A nanobody against a Mut7-C RNase domain protein, swap by swap

The target is a Mut7-C RNase domain-containing protein from the TACK group, possibly just one domain of it: MEFIVDSMSGKIAKWLRILGHSVKYVSPKEDDSSVLKLAGGAVLITRDHELLERARKMNLEAHEVPQDLMAAMVSISNLGIRLRIDPRGTRCPFCDEPLSIVRNREIGIELPREVIRGHRRFLLCRKCGKVFWFGSHYWKMLGTLARVKEKREEMRIGGGL

The starting binder is a nanobody of 120 residues: QLQLVESGGGLVQAGGSLRLSCTASGFAYFMGWFRQGPGKEREFVASIIVRSGSTYYADSVKGRFTISRDNAKNTLYLQMNSLKSEDTAVYYCAAERPSVSYQGDDKEYWGKGTRVTVSS

Residues are numbered sequentially along each chain, not by an antibody scheme. Nothing here is measured in a lab: both the structures and the effect of each swap are computed predictions.

The site centres on target residues L124 to F132, two short strands joined by a loop of R126, K127 and C128. Nearby, the target's I107 and I109 offer hydrophobic surface, and its E97 an acidic side chain. Each variant is made from the best design so far and compared with it.

We begin with F30L. The binder's F30 rests against the target's turn, from R126 to G129. Predicted affinity after F30L is greatly reduced, and the binder can no longer be placed on the target with confidence. Leucine is still hydrophobic, but it probably cannot cover the turn as a broad, flat ring does.

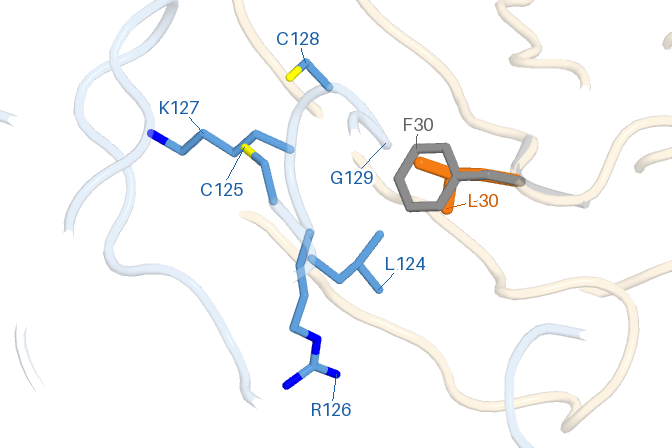
F30L overlaid on the earlier pose beside target L124 to G129, with the old side chain gray, the new one orange and target residues blue. In every panel, a dashed line is a polar contact in that particular model; the description keeps to bonds found in a majority of the models.

The next variant pairs R51I with D106W. The binder's R51 hydrogen-bonds to the backbone of target R105 and lies against I107 and G108, while its D106 bonds to target K130 and V131. The computed verdict on binding is much worse, with no reliable pose. Both swaps remove polar groups, and tryptophan adds considerable bulk, but their effects cannot be separated.

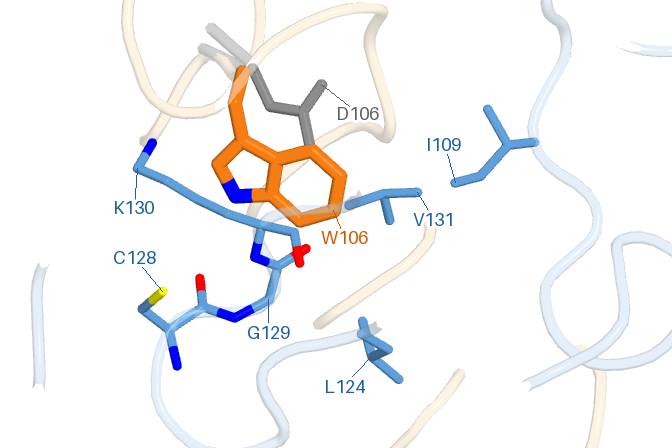
D106W overlaid on the earlier pose, near target I109, L124 and C128 to V131.

S47I comes together with Y102F. The binder's S47 hydrogen-bonds to the backbone of target R126, whereas its Y102 only grazes target W133. The binder bearing both is predicted to fall far short of the best design so far, and its placement is uncertain. Losing the serine hydroxyl is a plausible cause, though it is not tested alone.

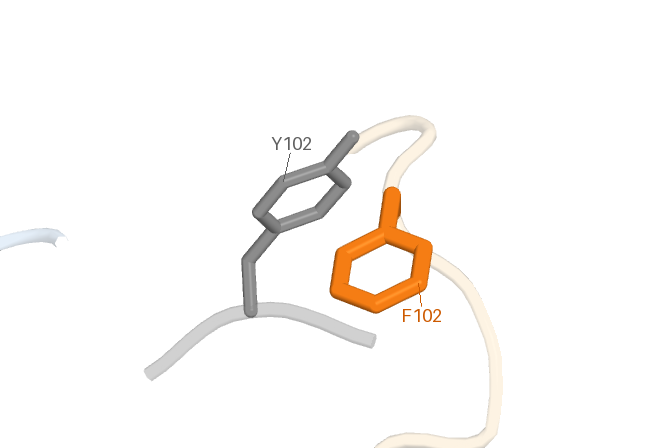
Y102F overlaid on the earlier pose, with no target residue close enough to draw.

G104D puts a side chain on a binder glycine that brushes target F94, K130, V131 and F132. Judged against the best design so far, it confers diminished predicted binding. There is no dependable pose to inspect, but the spot may need glycine's small size or its backbone flexibility.

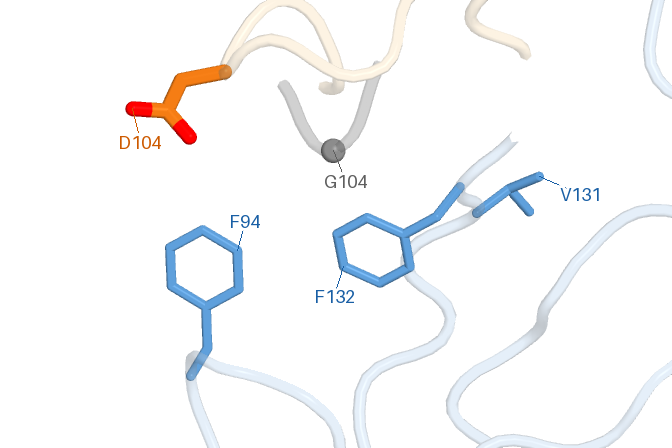
G104D overlaid on the earlier pose, near target F94, V131 and F132.

D106S changes the binder aspartate that bonds through its own backbone to target K130 and also bonds to the backbone of target V131. In this variant, modelled recognition of the target is improved, and the swap is carried forward. Serine keeps the K130 bond and loses the one to V131, so the contacts do not explain the gain. A small, uncharged residue may simply sit more easily against this strand.

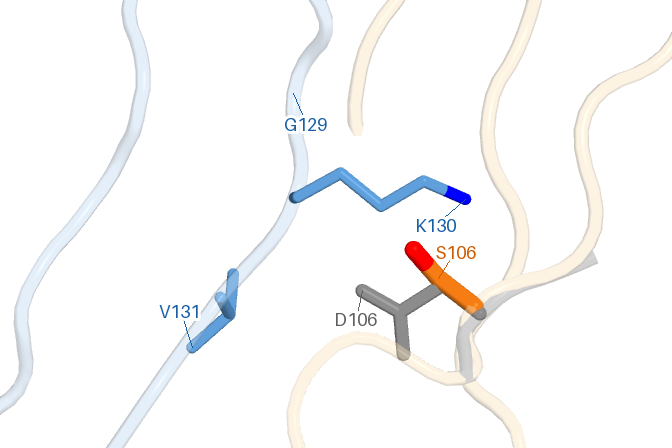
D106S beside target G129, K130 and V131.

Next come I49V and Y56W. The binder's I49 nestles against target I107 and L124, and its Y56 lies against target E97 and R126, hydrogen-bonding to E97. Expected affinity after these swaps drops sharply, and no convincing complex emerges. Both look conservative, yet valine shortens a hydrophobic contact and tryptophan replaces the phenol with a larger ring system. Either could be responsible.

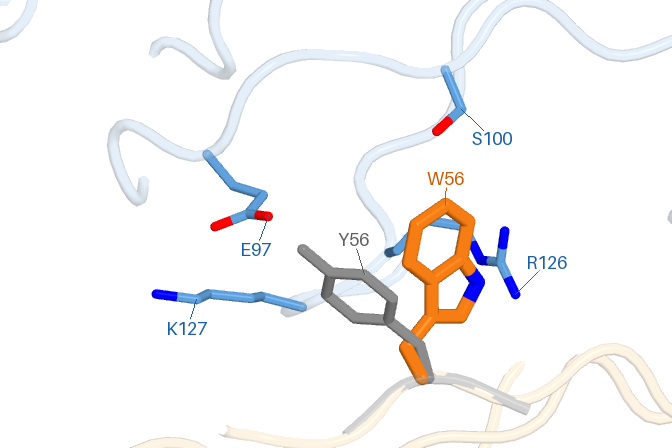
Y56W overlaid on the earlier pose, near target E97, S100, R126 and K127.

E96R reverses a charge. The binder's E96 touches target C128 and G129 and forms a salt bridge with target K130. The predicted verdict is improved binding, so R96 joins S106 in the best design so far. Arginine hydrogen-bonds to the backbone of target C128 and lies along G129 and K130. That bond may help offset the like charge now close to K130, along with the loss of hydrogen bonds from binder S52 to target E106 and from binder S106 to target K130. A salt bridge in a model is not necessarily the best use of a position.

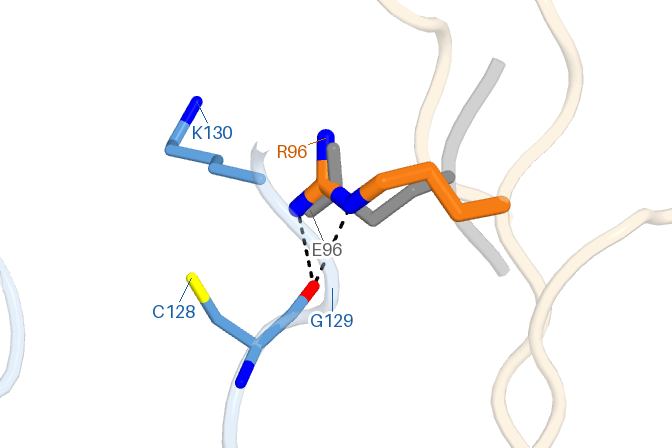
E96R beside target C128, G129 and K130.

Y29F is paired with E108R. The binder's Y29 currently contacts target I107, I109 and V131 and hydrogen-bonds to the G129 backbone, while its E108 has no consistent partner. The binder bearing both is predicted to outperform the best design so far, and both are kept. F29 stays against target I109 and V131, and R108 just reaches target C128. Elsewhere, binder P98 moves from target I109 to E110, gaining a backbone-to-backbone bond, binder R51 picks up target E106, and binder R96 stops packing against target K130. The gain could come from either swap or from the resettling that accompanies them.

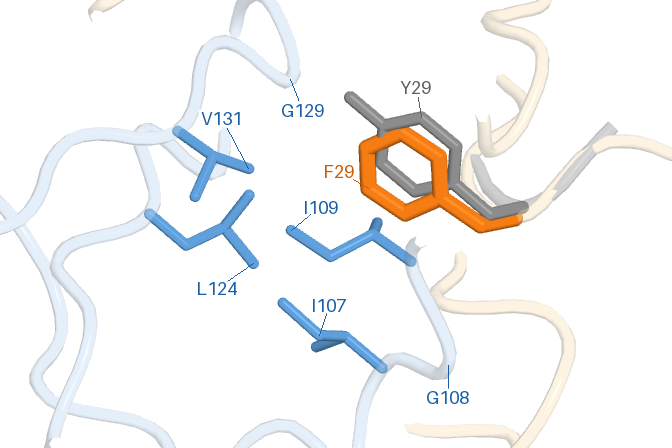
Y29F among target I107, G108, I109, L124, G129 and V131.

Y56E and R96L alter the binder tyrosine on target E97 and R126 and the binder arginine bonded to target C128. Against the best design so far, the pair confers much weaker predicted binding, without a trustworthy pose. Glutamate would put a negative charge beside target E97, and a leucine side chain cannot hydrogen-bond, so both may contribute.

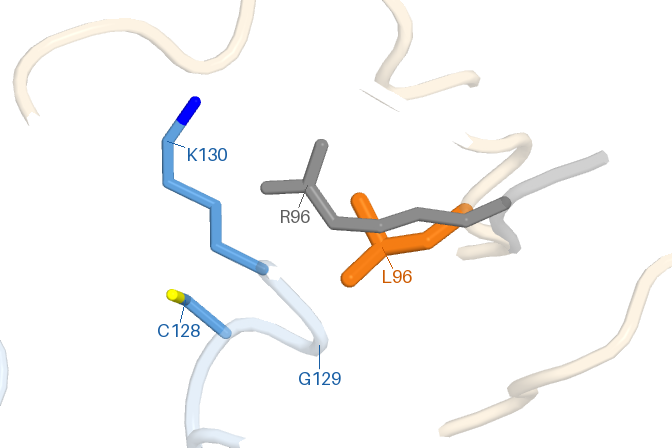
R96L overlaid on the earlier pose, near target C128, G129 and K130.

R96F changes only that arginine, which bonds to target C128, touches G129 and sits near the charge of K130. In this variant, computed recognition of the target is poorer. Phenylalanine contacts target C128 and G129 but makes no hydrogen bond. The binder's other rings shift too: F29 trades target I109 for I107 and L124, and F30 trades target K127 and C128 for L124. This suggests that arginine's bond to the turn matters more than relief from charge repulsion.

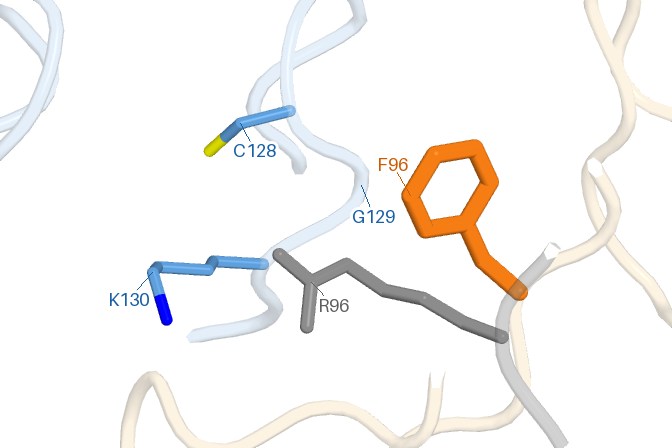
R96F beside target C128, G129 and K130.

F29M replaces the binder ring lying on target I109 and V131 with a flexible hydrophobic chain. Predicted affinity after F29M is essentially unchanged, and F29 stays. Methionine keeps only the I109 contact. Binder S99 gains a bond to target E110 and binder Y102 meets target V115, while binder Q103 lets go of target F132 and W133. These gains and losses may roughly cancel.

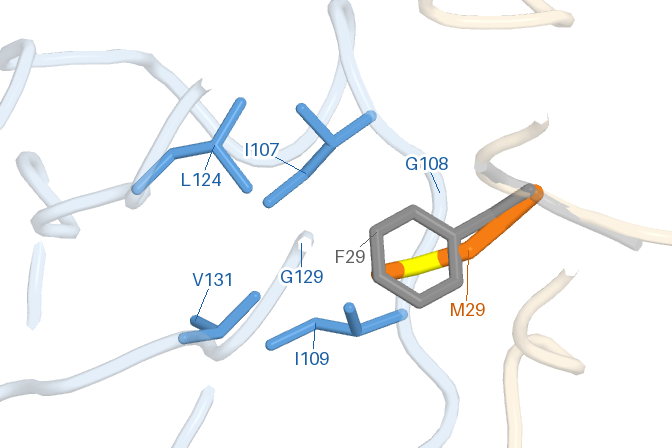
F29M among target I107, G108, I109, L124, G129 and V131.

S54R is combined with R108K. The binder's S54 hydrogen-bonds to target R126, and its R108 skims target C128. The modelled verdict on binding is far worse. R54 forms a salt bridge with target E106 in place of the R126 bond, while K108 remains peripheral. Binder R51 loses target I107 and G108, and binder P98 loses its backbone bond to target E110. The long arginine may be displacing its neighbours, although the pairing leaves that unproven.

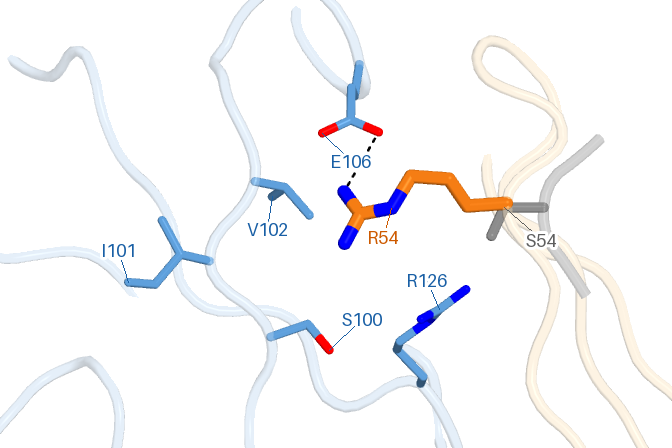
S54R near target S100, I101, V102, E106 and R126.

R108Y changes just the binder arginine that lightly touches target C128. The binder bearing it is expected to perform like the best design so far, so R108 is retained. Tyrosine only brushes target K127 and C128. Binder D105 gains a salt bridge with target K130 and binder Y102 reaches target V115, while binder Q103 loses target F132 and W133. Position 108 apparently does not require a positive charge.

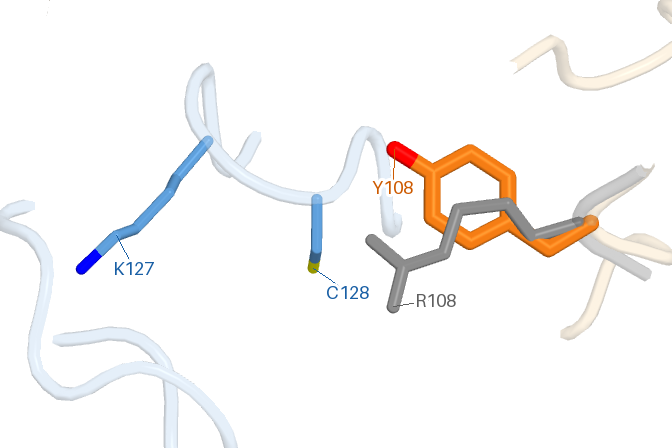
R108Y beside target K127 and C128.

T55Y enlarges a binder residue that hydrogen-bonds to target R126 through its backbone. Judged against the best design so far, it confers no appreciable change in predicted binding and is not adopted. The bond persists, though binder R51 loses contact with target E106. An interaction made by the main chain probably leaves the side chain some freedom.

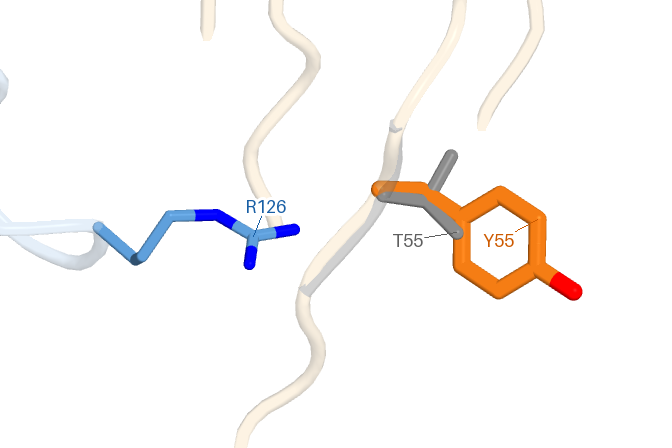
T55Y beside target R126.

Y102H alters the binder tyrosine at the fringe of target W133. In this variant, predicted recognition is about equal to that of the best design so far, and Y102 stays. Histidine makes the same glancing contact, which suggests that little depends on this side chain.

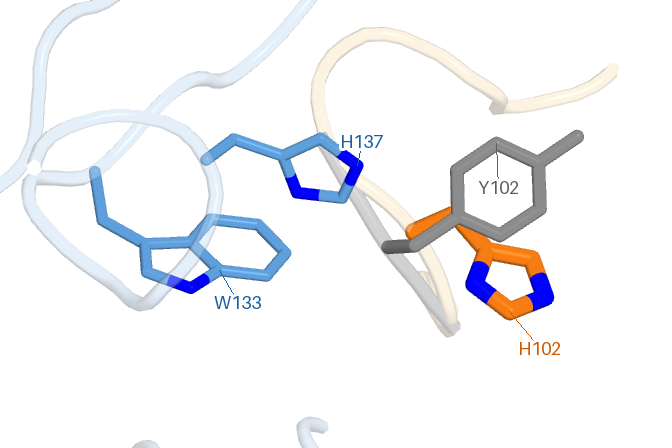
Y102H near target W133 and H137.

The best design overall carries Y29F, E96R, D106S and E108R. Its predicted binding is far better than that of the start, and its interface is modelled with moderate confidence.

Its sequence is: QLQLVESGGGLVQAGGSLRLSCTASGFAFFMGWFRQGPGKEREFVASIIVRSGSTYYADSVKGRFTISRDNAKNTLYLQMNSLKSEDTAVYYCAARRPSVSYQGDSKRYWGKGTRVTVSS

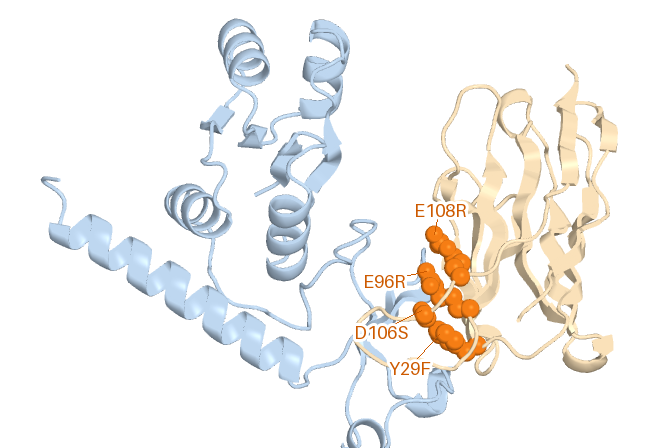
The whole final complex, with the target pale blue, the binder pale orange and the side chains that differ from the start as orange spheres.

The predictions favor a binder that holds the target's R126 to G129 turn with both packing and hydrogen bonds. On the binder, that means an aromatic ring at 30 and an arginine at 96 reaching the target backbone, each supported by single swaps. Binder S47, S54 and Y56 surround target R126, and binder I49 and R51 cover target I107. These look worth keeping, though they were changed only in pairs. Binder F44, P98, V100 and Q103 also make contacts but were never varied.

Toward target I109, the predictions favor a hydrophobic residue at binder position 29, with phenylalanine and methionine about equal. Along target K130 and V131, they favor small, uncharged binder residues: glycine at 104 and serine at 106. Binder positions 55, 102 and 108 each tolerate the single swap tried there. The predictions argue against trading the ring at 30 for leucine, placing aspartate at 104 or making 96 hydrophobic, and against assuming that a salt bridge will improve a design.